The target was a bacterial nucleoside 2-deoxyribosyltransferase: MGGLSRPEKSVYLAGAIERAPDGGATWRSRVQALLTQLGFSVFNPCIEEFEVLDAEEKKHFRQWKTENPERFQKAIRKILDRDLHHLMHHTALIVCYFDRYAMEGAGTAGELTLAYWAGIPVYLVLGIPRADVPSWILGCATRIFEDFTSLEEAFREHCRNGQVSAMVAGGGHGL

The starting design was a 74-residue minibinder: GLTFKEKAKIQEEIFELLDKHGDKMPIEELIDLQAAAEALLYQMMRAKETDEDIEQFEKHKKRVEKWMRKLAKR

The predicted pose of the binder on its target:
């Protein structure tokens, strides 16, 4: 069961959140809906962000980045701990959208590096020309896709090729 | 951009379409509509300010999750 999730493990949707104008929600929502229909469990960190923060943190967290760095760090560590725990213990595959916003931040590169080191497959979707993608990021990738259309077709093709053996188990299967 | 209340109103329109047609609509249309609902839920999450907004966001989150589970069964 190489690169695709089983029912107990999920596909982690990595990419820019803080720097992305829409928080990376548009592409994640599309991928999440497709993969869910195909039988995959999906971890979407955009939506899960507030589940670990208390009411005061939810209300003030973003202001604290500049106005109260100590409280900000405590809050961001809750998010880091949740996300990295999920990545390291519950993730069968990363789908990463690497655009200019992901390149400008640090979180995506960190997640890809951890995945590479841990042997978690990385499906990288390019949001900038390949020549502009840092060598380190390309090195973390298991497969590289020039667009989401190609990524989505790869998932559909995988499910078609294994469909006979996997449909009883809820759609998840190995490569 | 749109306010939280304006986003929530659009989301209620999406839920109306899902409730009325979601069990029968073609799968690619269901995927597109569910994706739109999830993207809008994120925008609502970022736009919420008041305790009323938070309560409404949590109700909408549950409805988006309901339709995600239904999508998984199609």
């Amino acid at each position: 069961m190489g690169g695709l999730s089983r029912p107990e493990k999920s596909v982690y949707l990595a990419g820019a959140i803080e720097r992305a104008p829409d928080g990376g929600a548009t592409w994640r929502s599309r991928v999440q809906a497709l993969l869910t229909q195909l039988g995959f469990s999906v971890f979407n960190p955009c939506i899960e962000e507030f589940e670990v923060l208390d009411a005061e943190e939810k209300k003030h967290f973003r202001q604290w980045k500049t106005e109260n760095p100590e409280r900000f760090q405590k809050a961001i560590r809750k998010i880091l701990d949740r996300d990295l725990h999920h990545l390291m213990h519950h993730t069968a595959l990363i789908v990463c959208y690497f655009d200019r916003y992901a390149m400008e931040g640090a979180g995506t590169a960190g997640e890809l590096t951890l995945a590479y080191w841990a042997g978690i497959p990385v499906y990288l979707v390019l949001g900038i020309p390949r020549a502009d993608v840092p060598s380190w990021i390309l090195g973390c990738a298991t497969r590289i896709f020039e667009d989401f259309t190609s990524l989505e077709e790869a998932f559909r093709e995988h499910c078609r090729n294994g469909q006979v053996s996997a449909m009883v188990a809820g759609g998840g299967h190995g490569l | 951009g749109l306010t939280f209340k304006e986003k929530a109103k659009i989301q209620e329109e999406i839920f109306e379409l899902l409730d009325k047609h979601g069990d029968k609509m073609p799968i690619e249309e269901l995927i597109d509509l569910q994706a739109a609902a999830e993207a809008l839920l994120y925008q609502m999450m970022r736009a919420k300010e008041t305790d009323e907004d938070i309560e409404q966001f949590e109700k909408h989150k549950k409805r988006v999750e309901k339709w995600m589970r239904k999508l998984a069964k199609r």

The site was mostly helical. The binder's second helix lay along target S29, R30, A33, L34 and Q37 and reached toward F50, while its third helix touched target Q32, T36 and E51. All structures and binding effects described here were computed, not measured.

## Variant 1

I27V+I31V+K61R+A72V ranked far worse than the starting design. No reliable pose emerged, so the loss could not be traced to one mutation. Both shortened isoleucines had packed against target Q37, and binder K61 had paired with target E51.

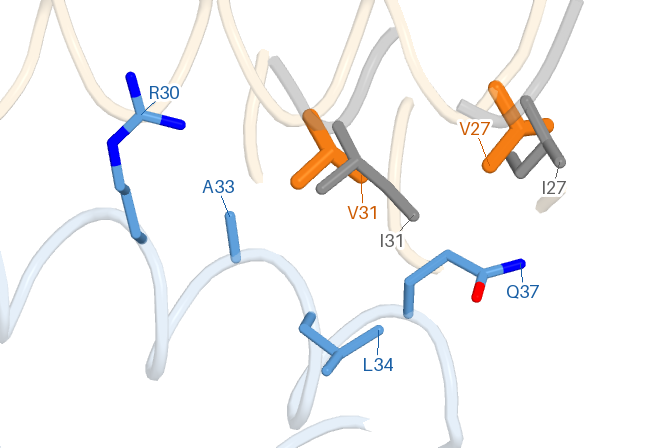
I31V and I27V near target R30, A33, L34 and Q37, with old side chains gray, new ones orange and target residues blue. Throughout, dashed lines are the polar contacts of just the one model drawn; a bond that most other predictions lack is treated as absent in the text.

## Variant 2

I31V+E38Q+M68A+L71M came out behind in the prediction. Binder V31 no longer reached target L34, and A68 gave up most of methionine's packing on target Q32 and T36. Although M71 added contact with target T36, the salt bridges from binder E28 and D32 to target R156 and R30 disappeared. The smaller side chains may have left this end underfilled.

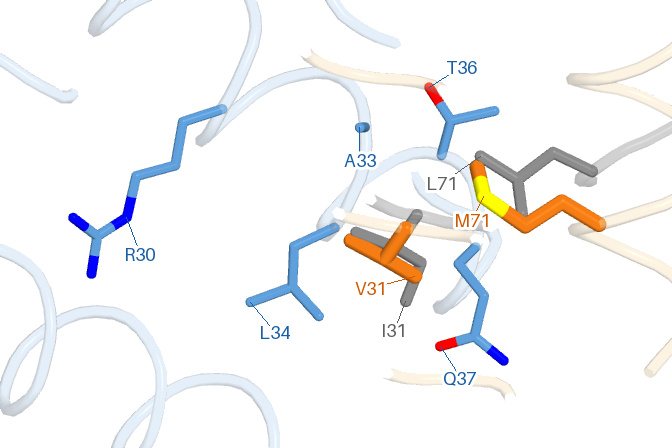
I31V and L71M beside target R30, A33, L34, T36 and Q37.

## Variant 3

I27V alone ranked worse. Valine, one carbon smaller, still packed against target Q37, so the contacts did not explain the decline.

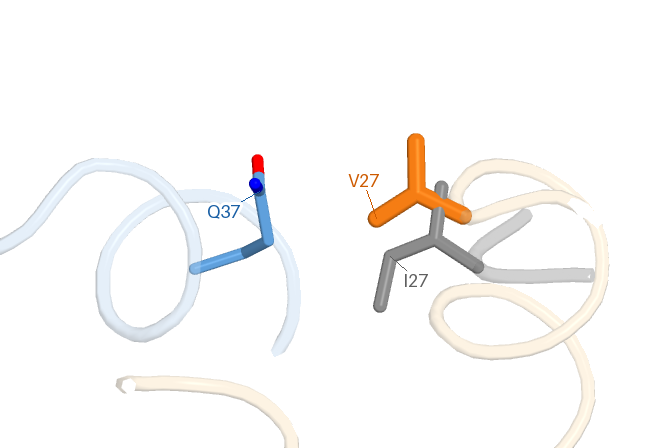
I27V beside target Q37.

## Variant 4

With A35Y+A39Y+M68Y, the design was far less likely to bind, by the model. It had no dependable pose. Both alanines had sat against target S29, and M68 against target Q32 and T36, so the bulky rings plausibly crowded closely fitted helices.

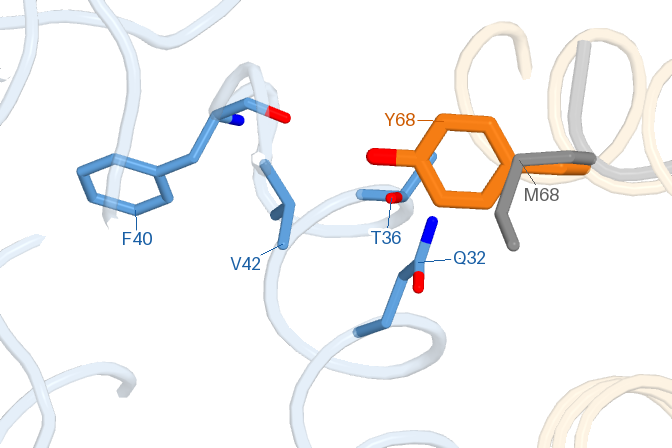
M68Y near target Q32, T36, F40 and V42, with the variant laid onto the earlier pose.

## Variant 5

E38D made the modelled interface deteriorate sharply. The glutamate, in the second helix, had packed on target S29 and Q32; with aspartate, the binder could not be placed confidently. Charge was unchanged, suggesting that reach mattered, or that aspartate's weaker helix preference did.

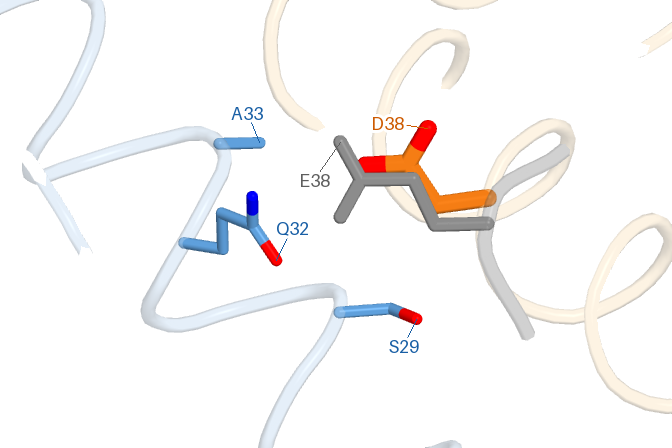
E38D beside target S29, Q32 and A33.

## Variant 6

K7L+M45Y+K48I came out far ahead in the prediction and became the best design so far. Binder M45 had packed on target F50; tyrosine kept that contact and added packing and a hydrogen bond with target E49. In the following loop, K48 had only grazed target F50, whereas isoleucine packed against it and target K59. Binder D51 also gained a salt bridge to that lysine. L7 made no lasting contact, so the gain probably came from the other two mutations, though neither was tested alone.

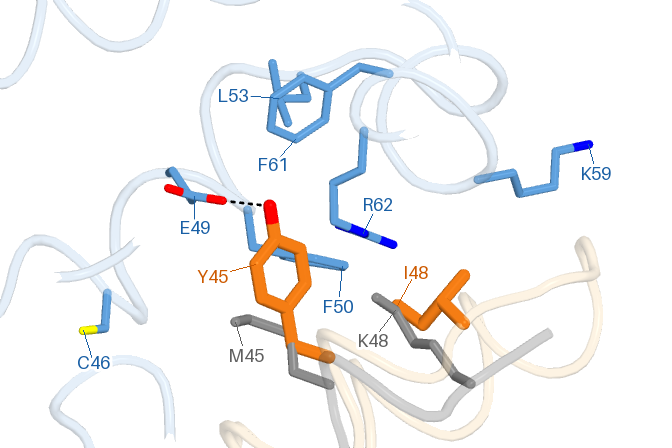
M45Y and K48I among target C46, E49, F50, L53, K59, F61 and R62.

## Variant 7

I27V+I54V+F57L ranked about level with variant 6 and was not kept. In the third helix, V54 retained target K58 but lost A55 and K59, while L57 still covered target F50. Binder Y45 and I48 picked up target K58, perhaps offsetting the lost packing.

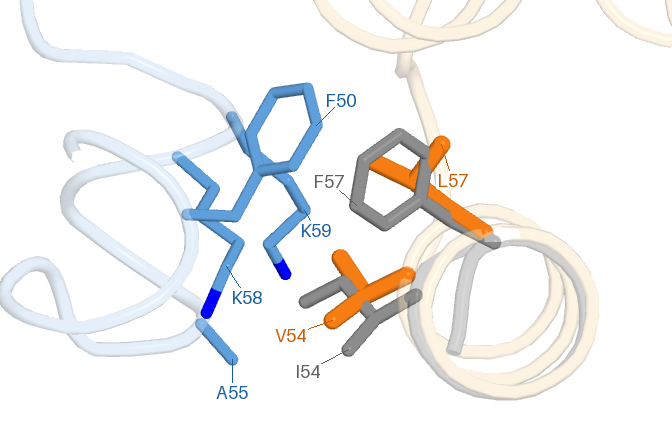
I54V and F57L beside target F50, A55, K58 and K59.

## Variant 8

The modelled interface deteriorated greatly with I31T+A39V+R74M. Isoleucine had packed on target A33, L34 and Q37, but the smaller, polar threonine merely brushed A33. Binder V39 met target A25 and T26 but lacked alanine's backbone hydrogen bond to target S29. M74 made no lasting contact, and the bridge to target R156 broke.

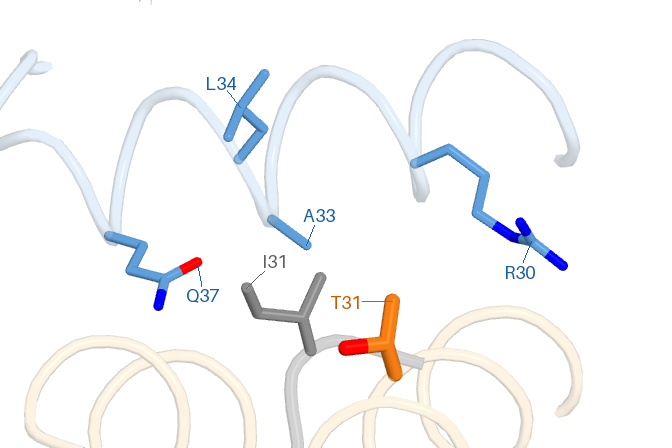
I31T near target R30, A33, L34 and Q37.

## Variant 9

I27V, now made on variant 6, ranked better and was carried forward. Valine again packed on target Q37. Farther away, binder R46 gained a hydrogen bond to the backbone of target P21 and left the like-charged target R62. A small shift in pose may have been responsible; given variant 3, the benefit evidently depended on the surrounding design.

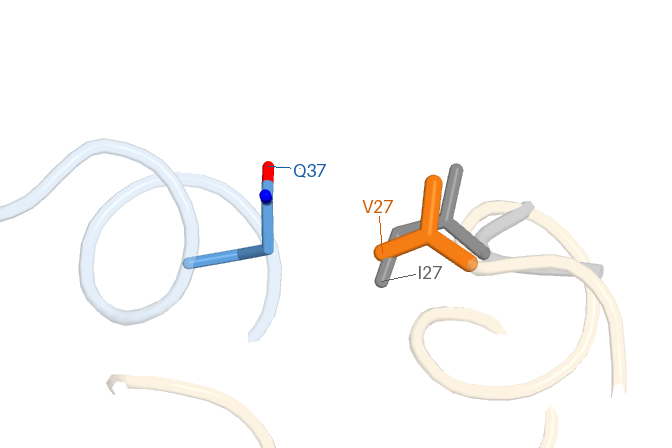
I27V next to target Q37.

## Variant 10

I31F+R46K+E49R fell far behind variant 9 in the prediction. Binder F31 touched only target A33, as though the ring could not fit where isoleucine had, and the bridge to target R156 was lost. Binder K46 lay against target R62, without arginine's hydrogen bonds to the backbone of target P21 and D22. Binder R49 scarcely met the target.

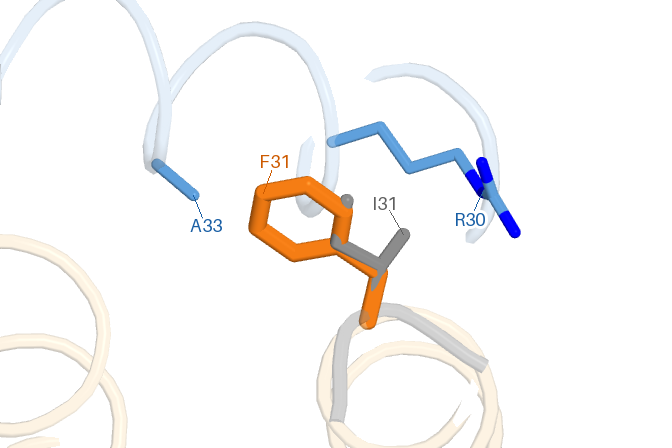
I31F near target R30 and A33, with the old binder laid onto the new pose.

## Variant 11

Q34V+E49R+K59E+E65K improved the modelled interface and replaced variant 9 as the best design so far. In the third helix, E65 had made no steady contact, but lysine formed a salt bridge with target E51. Binder E38 gained hydrogen bonds to target S29 and N44. Binder V34 lost contact with target A33, while binder R49 and E59 contributed little or nothing directly. The new charge pair was a plausible, though not isolated, cause.

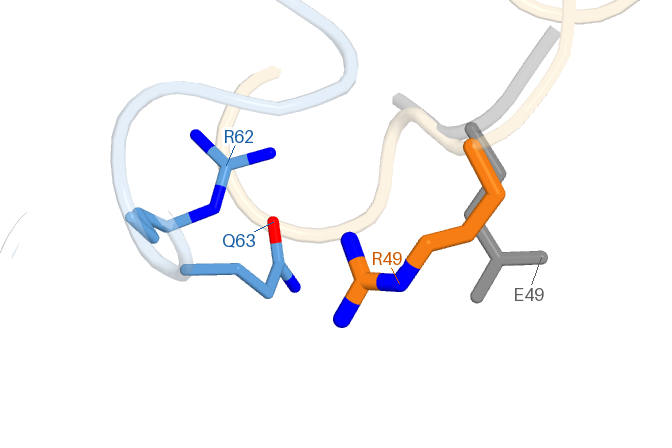
E49R near target R62 and Q63.

## Variant 12

D32Q+I54M+F57L+M68L was less likely to bind than variant 11, by the model. Neutral glutamine gave up aspartate's salt bridge to target R30, and L68 kept target T36 but lost Q32. Binder E38 also lost its hydrogen bonds. These losses apparently outweighed M54's added contact with target K58, while L57 stayed on target F50.

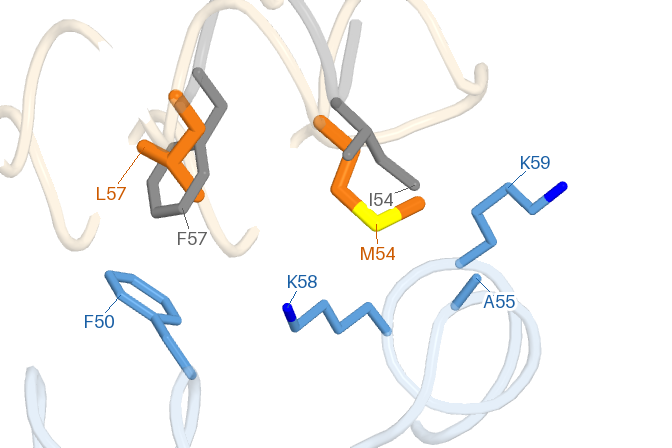
I54M and F57L beside target F50, A55, K58 and K59.

## Variant 13

A35Y+E38Q+A39Y+E58D ranked far worse. Both tyrosines reached target T26, yet binder I31 lost target A33 and L34, suggesting that the rings levered the helix away. Binder Q38 exchanged hydrogen bonds with target S29 and N44 for one with target Q32. Binder D58 lost the salt bridge to target K58 and approached the like-charged target E51.

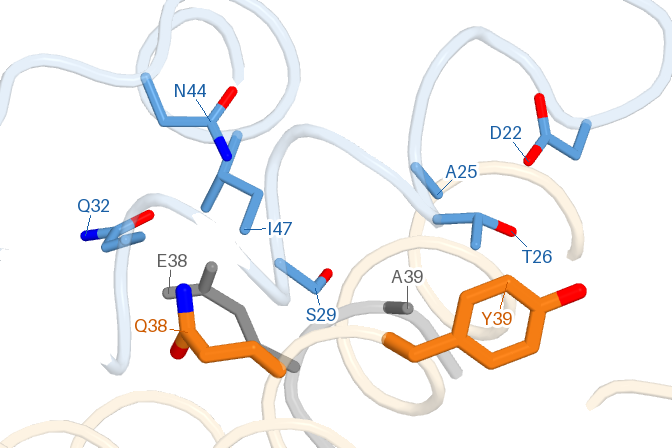
E38Q and A39Y among target D22, A25, T26, S29, Q32, N44 and I47.

## Variant 14

L71Y alone came out far behind in the prediction. Leucine, late in the third helix, had packed on target A33 and Q37; tyrosine kept only A33. Binder V27, E28 and I31 lost target Q37, R156 and L34, respectively, as if the larger ring had pried this end open.

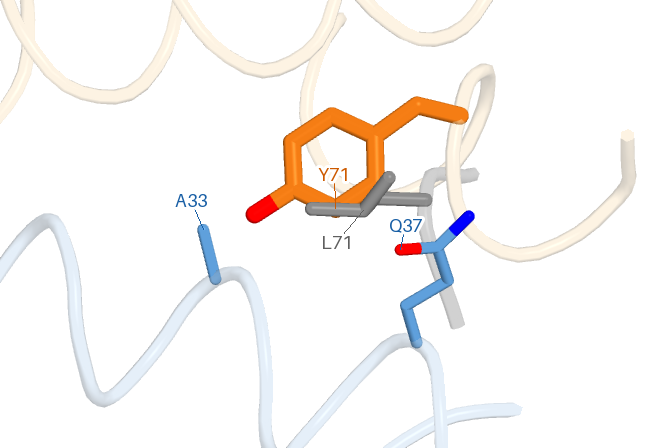
L71Y beside target A33 and Q37.

## Variant 15

With A35T, the modelled interface deteriorated severely. Threonine packed on target S29 and R30 as alanine had, but binder I31 lost target A33 and the bridge to target R156 broke. Even a modest branched side chain seemed too large here, consistent with both variants containing A35Y.

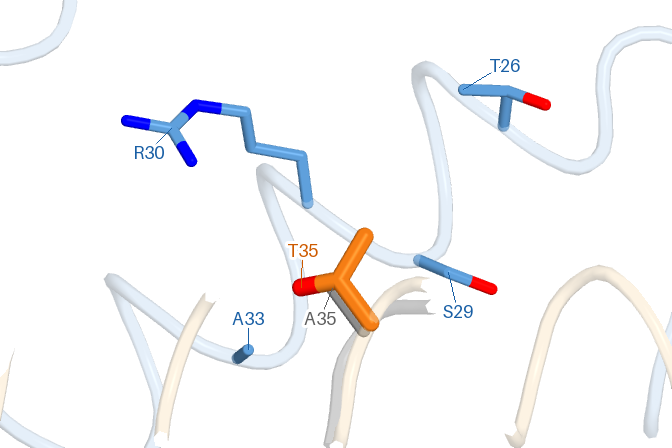
A35T near target T26, S29, R30 and A33.

## Variant 16

I31T+A39Y+R46T+K61M was far less likely to bind, by the model. Binder T31 again only skimmed target A33. Binder Y39 and T46 gave up hydrogen bonds to target S29 and P21, though T46 formed a backbone one with target R62. Uncharged M61 stayed on target F50 but could not pair with target E51. The bridges to target R30 and R156 also vanished, leaving no single culprit.

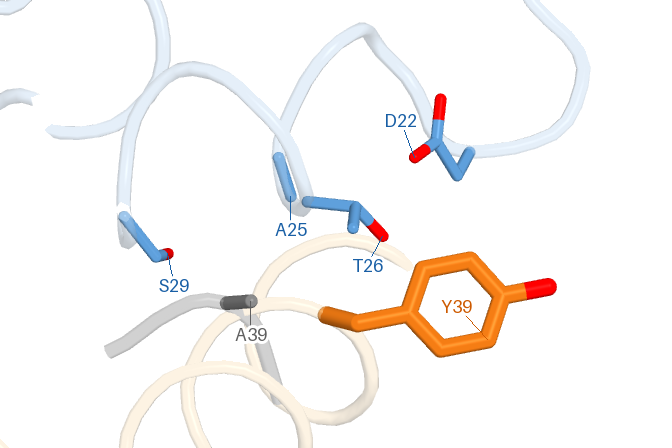
A39Y near target D22, A25, T26 and S29.

## What the predictions favored

Variant 11 was the best overall, carrying K7L+I27V+Q34V+M45Y+K48I+E49R+K59E+E65K. It had a confidently predicted interface and ranked far better than the start.

Its sequence was: GLTFKELAKIQEEIFELLDKHGDKMPVEELIDLVAAAEALLYQMYRAIRTDEDIEQFEEHKKRVKKWMRKLAKR

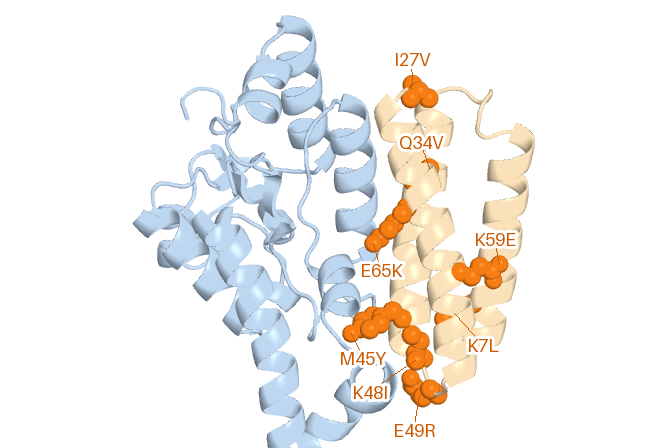
The final complex, with the target pale blue, the binder pale orange and side chains that differ from the start as orange spheres.

Along the target helix from S29 to Q37, the predictions favored a close fit: alanine at binder 35 and 39, and medium-sized nonpolar side chains in I31, M68 and L71. Binder E38 supplied reach and hydrogen bonds to target S29 and N44, while acidic E28 and D32 paired with target R156 and R30.

Around target E49, F50, K58 and K59, the predictions favored broad packing from binder Y45 and I48, with tyrosine also providing a hydrogen bond. Binder K61 and K65 complemented target E51, binder D51 and E58 paired with target K59 and K58, and binder R46 held the backbone of target P21.

The clearest changes to avoid, each tested alone, were A35T, E38D and L71Y. Replacing binder I31 or A39, or removing a salt bridge partner, also accompanied poorer predictions, though always alongside other mutations.